The site on this target, a metal-dependent phosphohydrolase from Hyphomicrobiales, is a largely helical surface where leucines and an isoleucine lie among glutamates, arginines and a lysine. The chemical problem is to cover the nonpolar side chains while accommodating charges of both signs, which are costly to strip of water. Every structure and outcome here is computed, and none rests on a binding measurement.

The target sequence is: KTGRPYIEHLRRVADAVETLDEKTVAHLHDVVEKGDGWTLERLQGAGFSQAVVAAVDALTRRMDESEEGFLCRAASNELALPVKIADLRDNLWQA

The starting design, a 92-residue minibinder, is: MLTKMERLEKQFEEFLLSRYERARELGLSGINEDAREYIMLEAFRLKRVDKERAKRLLKRYIKYFKKLAKEGDEAAAALLEILRRVYERVSQ

This is the structural model for those sequences.
């Protein structure tokens, strides 16, 4: 799920949202789940705001979390919500 | 000009009905996990703006698809199941 098609997916999701914080979250939304050593702590250490890091957290499914629990958590974060919606819309467009 | 709530309602309705029409034409593959998640998240977005109005919109479409499902419409039955669950979550 990496490479040029994945980078283009991230760009489309970022283009579909409005604010700089939302676009930043869009570029980062899978990084913890996919990343080689990327953690929420590492994102904070890289200088991303706490708001951005919290939104990435809200978009990162936890091991024992049900799908609906994850969706509710994402929906509760103001930055995460529009990013998740844009992500799903992009997936549906490619179907 | 549309208000924020009116714009979000239109987006929700357009998506919901387009997925219904797609499923009627091409089969239930268009009512997949991503579509279910999208409907849930859009409904939560509506809830954040006006919870009671969001609930009324959901009830309207629940009634609409319930009638169609009783007549054997499989696409309507699939959307009805999603909307009932979404209504429960929005009501909390």
């Amino acid at each position: 799920k990496t490479g040029r098609p994945y980078i283009e997916h991230l760009r489309r999701v970022a283009d579909a949202v409005e604010t700089l914080d939302e676009k930043t979250v869009a570029h980062l939304h899978d990084v913890v789940e996919k990343g080689d050593g990327w953690t929420l702590e590492r994102l904070q250490g890289a200088g991303f705001s706490q708001a951005v890091v919290a939104a990435v957290d809200a978009l990162t499914r936890r091991m024992d979390e049900s799908e609906e629990g994850f969706l509710c958590r994402a929906a509760s974060n103001e930055l995460a919500l529009p990013v998740k919606i844009a992500d799903l819309r992009d997936n549906l467009w490619q179907a | 000009m549309l208000t924020k709530m009116e714009r979000l309602e239109k987006q929700f309705e357009e998506f919901l009905l387009s997925r219904y029409e797609r499923a009627r034409e091409l089969g239930l593959s268009g009512i997949n996990e991503d579509a279910r998640e999208y409907i849930m998240l859009e409904a939560f977005r509506l809830k954040r703006v006006d919870k009671e109005r969001a609930k009324r919109l959901l009830k309207r479409y629940i009634k609409y698809f319930k009638k169609l499902a009783k007549e054997g419409d499989e696409a309507a039955a699939a959307l009805l199941e999603i909307l009932r669950r979404v209504y429960e979550r929005v009501s909390q």

The binder meets the target mainly through helix 2, whose Y38, L41 and F44 lie along a nonpolar strip that includes target A75, L81, I85 and L88. Binder F15 reaches target L92 from helix 1, while binder R85 and R89 reach target E68 from helix 4. Each mutant is made from, and compared with, the best design so far, called the incumbent. All replacements are in the binder.

Binding after F15P+D34N is predicted to be far worse than that of the incumbent. Binder F15 and D34 both rest against target L92 in the starting design, and D34 also meets target L88. The mutant yields no reliable bound arrangement, so its contacts cannot be read. Proline lacks a backbone amide hydrogen and may disrupt helix 1, but the milder D34N is not tested alone.

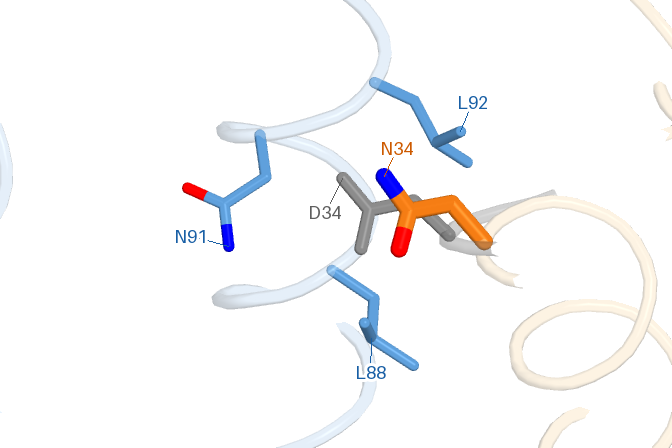
D34N is shown near target L88, N91 and L92, with the old side chain in gray, the new one in orange and the target's residues in blue. These views use one predicted model apiece and draw its polar contacts as dashes; the text goes by what most predictions agree on, which may be fewer bonds.

The binder bearing E42Q is expected to stick to the target about as well as the incumbent. In helix 2, E42 lies against target I85 and forms a salt bridge with target R89. The neutral amide gives up that bridge and only grazes I85, which suggests that this ion pair contributes little overall.

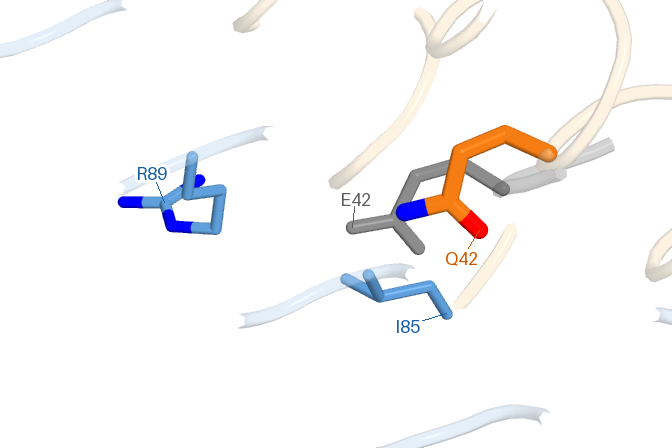
E42Q is shown with target I85 and R89.

Modelled binding under A35Y+R85E is roughly preserved. Tyrosine at 35 brushes target L92 as lightly as alanine does. In helix 4, binder R85 trades its salt bridge with target E68 for a like-charge approach, and binder R36 loses its bridge to target E67. These changes look unfavorable, and the contacts do not explain why they are tolerated.

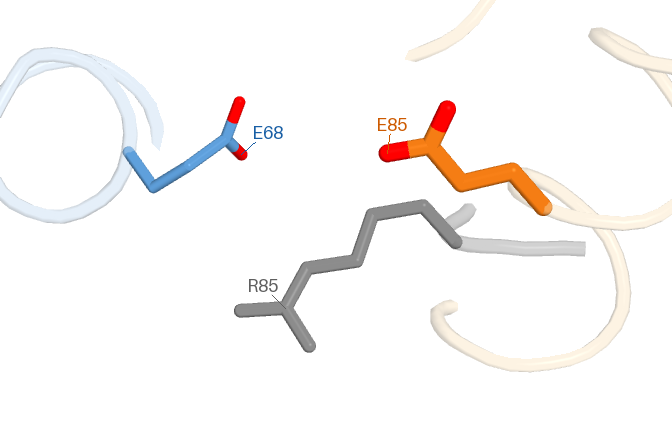
R85E is shown beside target E68.

With A35R+R45V, predicted binding is on par with that of the incumbent. The long arginine at 35 makes fuller contact with target L92, while the short valine at 45 keeps target L81 but no longer reaches I85. Binder F44 gains target L81, F15 leaves target L92, and R36 loses its bridges to target E67 and E68. Gains and losses may cancel.

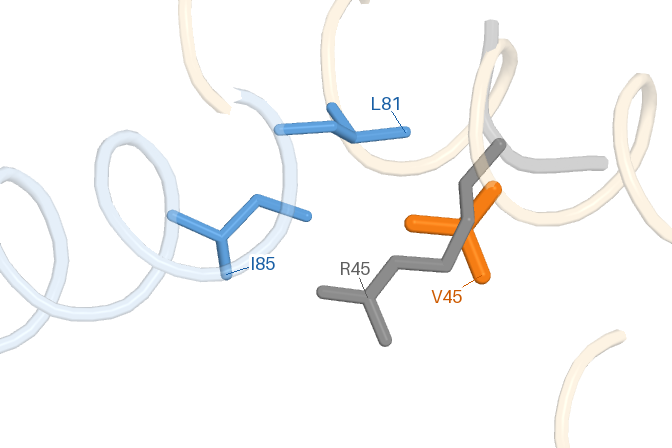
R45V is shown with target L81 and I85.

The M40H mutant is predicted to hold the target about as well as the incumbent. Methionine in this helix 2 position lies against target E68, whereas histidine lies against target L71. Binder E37 gains a salt bridge with target K84, and R36 loses one with target E68. The small polar ring seems to shift contacts without a net gain.

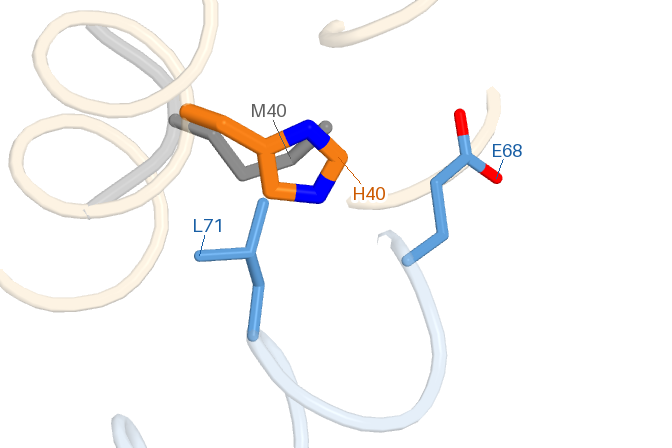
M40H is shown with target E68 and L71.

Computed binding under E37Q+Y38F is essentially unchanged. Binder E37 contacts target L71 and L88 but also puts its negative charge next to target E67. Glutamine keeps these contacts and replaces the repulsion with a hydrogen bond. Phenylalanine at 38 still covers target I85, L88, R89 and L92, but lacks the hydroxyl for tyrosine's hydrogen bond to that arginine. One replacement may offset the other, or both may matter little.

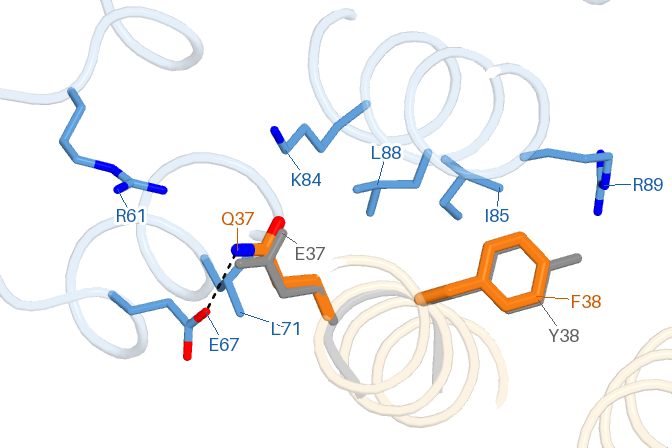
Y38F and E37Q are shown with target residues including E67, I85, L88 and R89.

After N32W+R36V, predicted binding is far worse than the incumbent's. Binder N32 is a loop residue at the fringe of target L92, and R36 forms salt bridges with target E67 and E68. No dependable complex emerges for the mutant. Valine cannot pair with those acids and favors helices less, while tryptophan may strain the loop, so either could be responsible.

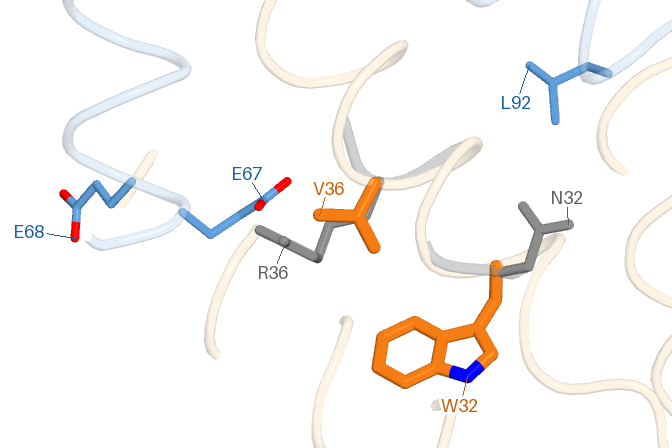
R36V and N32W are shown with target E67, E68 and L92.

The binder bearing E33I+E37F is expected to stick less well than the incumbent. Both replacements remove a negative charge near target E67. Isoleucine hardly reaches that residue, and phenylalanine meets target E67, L71 and L88 as glutamate does. Binder R36 also loses its bridge to target E68, and R45 leaves target L81. Relieving repulsion may not be enough if the target carboxylate is left facing nonpolar groups.

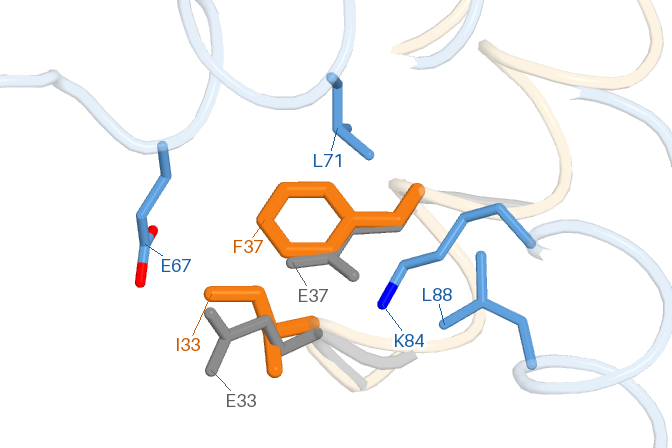
E37F and E33I are shown with target E67, L71, K84 and L88.

Predicted binding under E37K+R48M is about level with the incumbent's. Lysine keeps the contacts of position 37 and forms a salt bridge with target E67, but binder R36 loses its own bridge to that residue, so one partner may simply displace another. Further along helix 2, methionine at 48 exchanges arginine's hydrogen bond to the target A75 backbone for contact with target S76, E78 and L81.

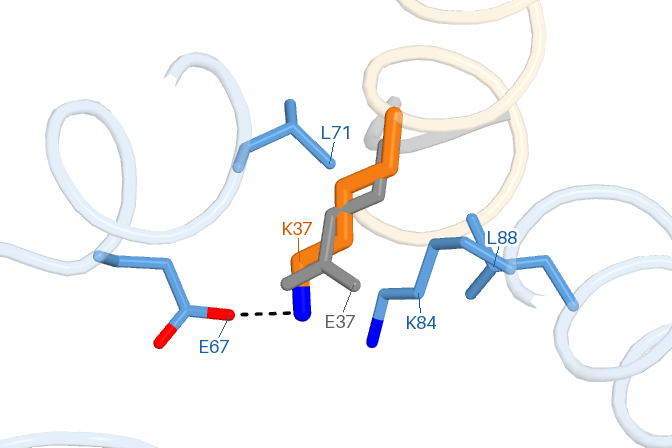
E37K is shown with target E67, L71, K84 and L88.

Binding after R36S+E37Y is computed to be worse than that of the incumbent. Tyrosine retains the contacts at 37 and donates a hydrogen bond to target E67. Serine at 36 makes no lasting contact, where arginine bridges to target E67 and E68. That loss is a plausible cause, although other mutants shed these bridges without evident cost, and the bulky ring at 37 could also contribute.

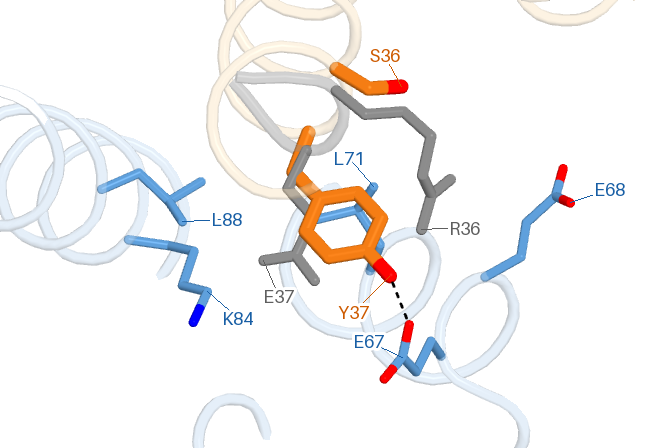
E37Y and R36S are shown with target residues including E67, E68 and L71.

The binder bearing E33R+E37Q is predicted to stick better than the incumbent. Two repelling neighbors of target E67 become partners: R33 forms a salt bridge, and Q37 forms a hydrogen bond while still covering target L71 and L88. This appears to outweigh the approach of R33 to the like-charged target R61 and the loss of the bridge from binder R36 to target E68. Neither replacement is isolated, and both are carried forward in the new incumbent.

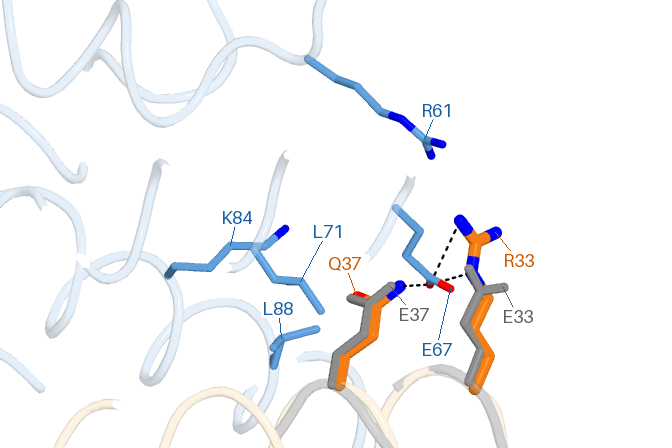
E37Q and E33R are shown with target residues including R61, E67 and L71.

Modelled binding under D34R+A35W is about the same as the incumbent's. Arginine at 34 meets target L88 and L92 just as aspartate does, and tryptophan at 35 spreads over target L92 and W93. However, binder F15 and R19 lose contact with target L92, and R36 loses its bridge to target E67. The added bulk seems mostly to change which residues cover this end of the site.

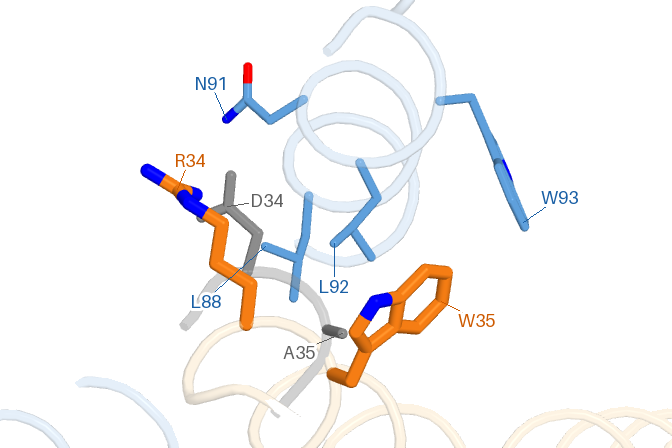
D34R and A35W are shown with target L88, N91, L92 and W93.

After M40F, predicted binding is better than that of the incumbent. The incumbent's methionine touches target E68 and L71, and phenylalanine keeps both while extending to target C72. Binder R19 leaves target L92 and R45 leaves target L81, but the gain belongs to this single replacement. A broad nonpolar ring probably fills the space better than flexible methionine or the smaller, more polar histidine tried on the starting design. M40F joins the incumbent.

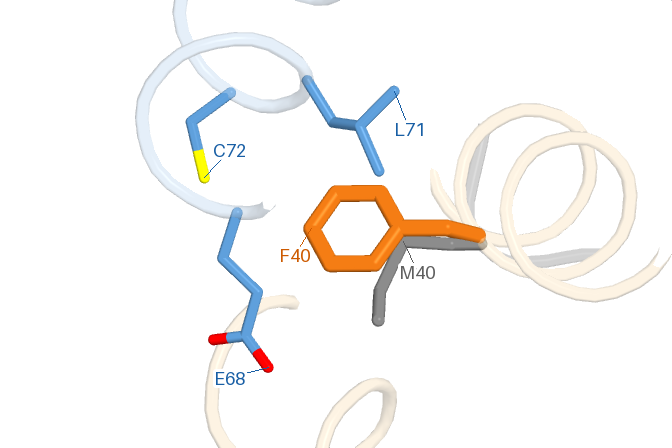
M40F is shown with target E68, L71 and C72.

The F15Y+R45Q mutant is expected to hold the target far less well than the incumbent. Tyrosine still rests on target L92, and glutamine keeps target I85 while adding L81. Binder E42 loses its contact with target I85, but the contacts hardly explain so large a drop. One possibility is that the added hydroxyl at 15 is poorly accommodated.

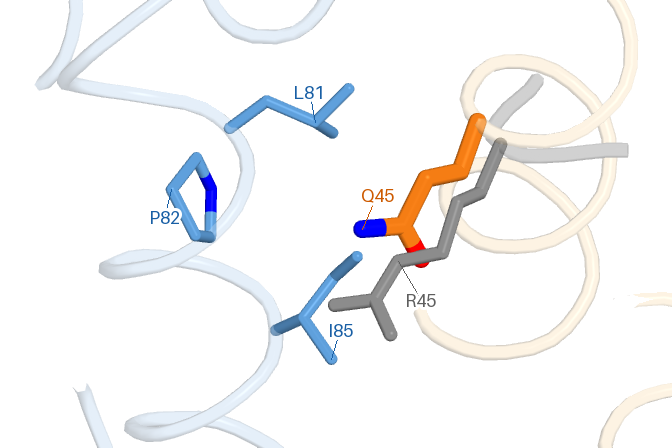
R45Q is shown with target L81, P82 and I85.

Predicted binding under E42V is preserved. In this incumbent, E42 touches target I85 without a salt bridge, and valine makes the same contact. As with glutamine earlier, removing the charge at 42 seems neither to help nor to hurt by itself.

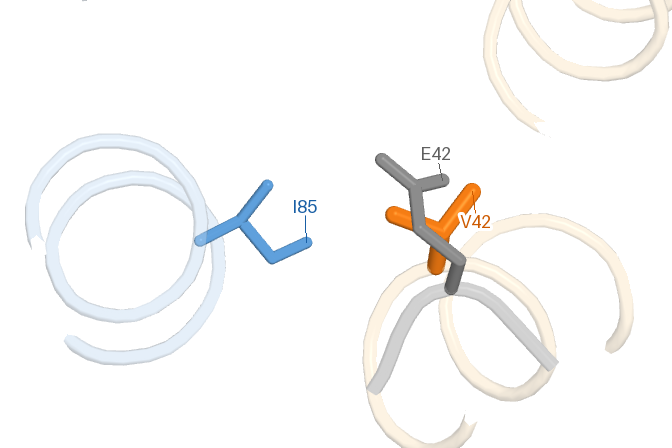
E42V is shown beside target I85.

Binding after E42M+R45Q is modelled as better than that of the incumbent. Both positions touch target I85 before and after, so the contacts alone do not explain the gain. A long nonpolar side chain and a neutral amide may cover the isoleucine at less cost than two charged groups, though the credit cannot be divided. The result also points to F15Y as the likelier liability in the earlier mutant containing R45Q. E42M and R45Q are both carried forward.

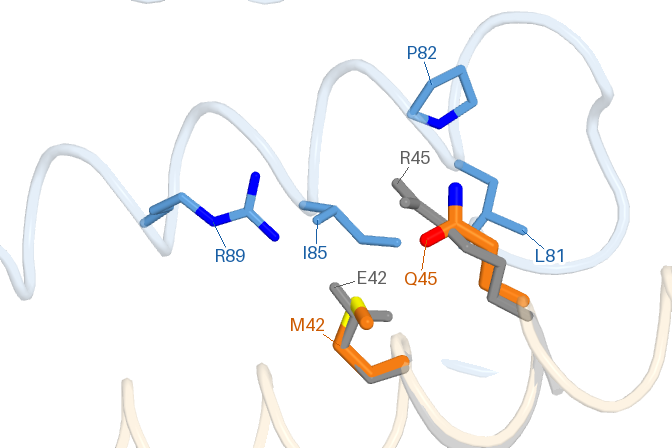
R45Q and E42M are shown with target L81, P82, I85 and R89.

The binder bearing F15I+R89M is predicted to stick less well than the incumbent. Isoleucine only skims target L92, which phenylalanine covers. In helix 4, binder R89 lies against target E68 and C72 and forms a salt bridge with E68, whereas methionine loses the bridge and scarcely reaches either residue. Both flanks of the interface thin out, and either loss could account for the decline.

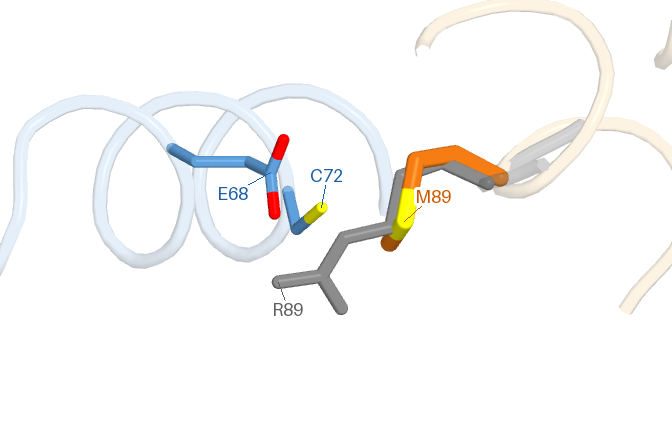
R89M is shown with target E68 and C72.

The best design overall carries E33R+E37Q+M40F+E42M+R45Q. Its predicted binding is far better than that of the starting design, and its interface is modelled with confidence.

Its sequence is: MLTKMERLEKQFEEFLLSRYERARELGLSGINRDARQYIFLMAFQLKRVDKERAKRLLKRYIKYFKKLAKEGDEAAAALLEILRRVYERVSQ

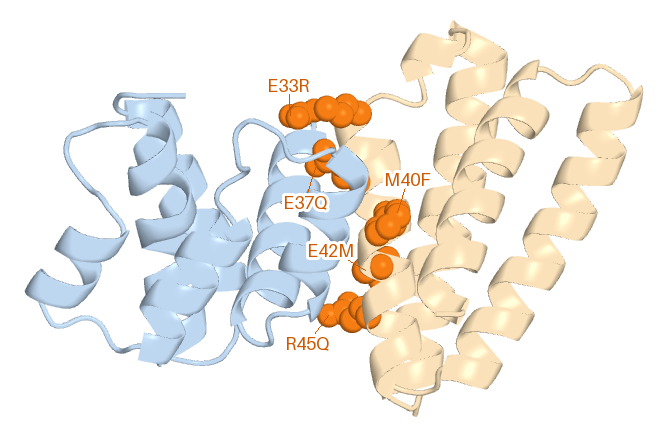
The whole final complex is shown with the target in pale blue, the binder in pale orange and the side chains that differ from the start as orange spheres.

The predictions favor a binder whose helix 2 lays nonpolar side chains along the target's strip from L71 to L92. Binder Y38, L41 and F44 form the center of that contact, although L41 and F44 are never varied. Phenylalanine at binder 40 extends the cover to target C72 and is the only replacement that improves predicted binding by itself. Around target I85, the favored pair is uncharged: methionine at binder 42 and glutamine at 45.

Near target E67, the predictions favor polar partners over acids, with glutamine at binder 37 and arginine at 33 and 36. The R33 salt bridge is absent from the final model, so the benefit may lie in the local charge balance more than in a fixed ion pair. Binder R85 and R89 pair with target E68, though a mutant reversing the charge at 85 is tolerated.

Aromatic rings at binder 37, removal of binder R36 or R89, and replacement of binder F15 over target L92 are best avoided. Each appears only in mutants with poorer predicted binding, but always alongside another replacement, so these cautions remain inferences.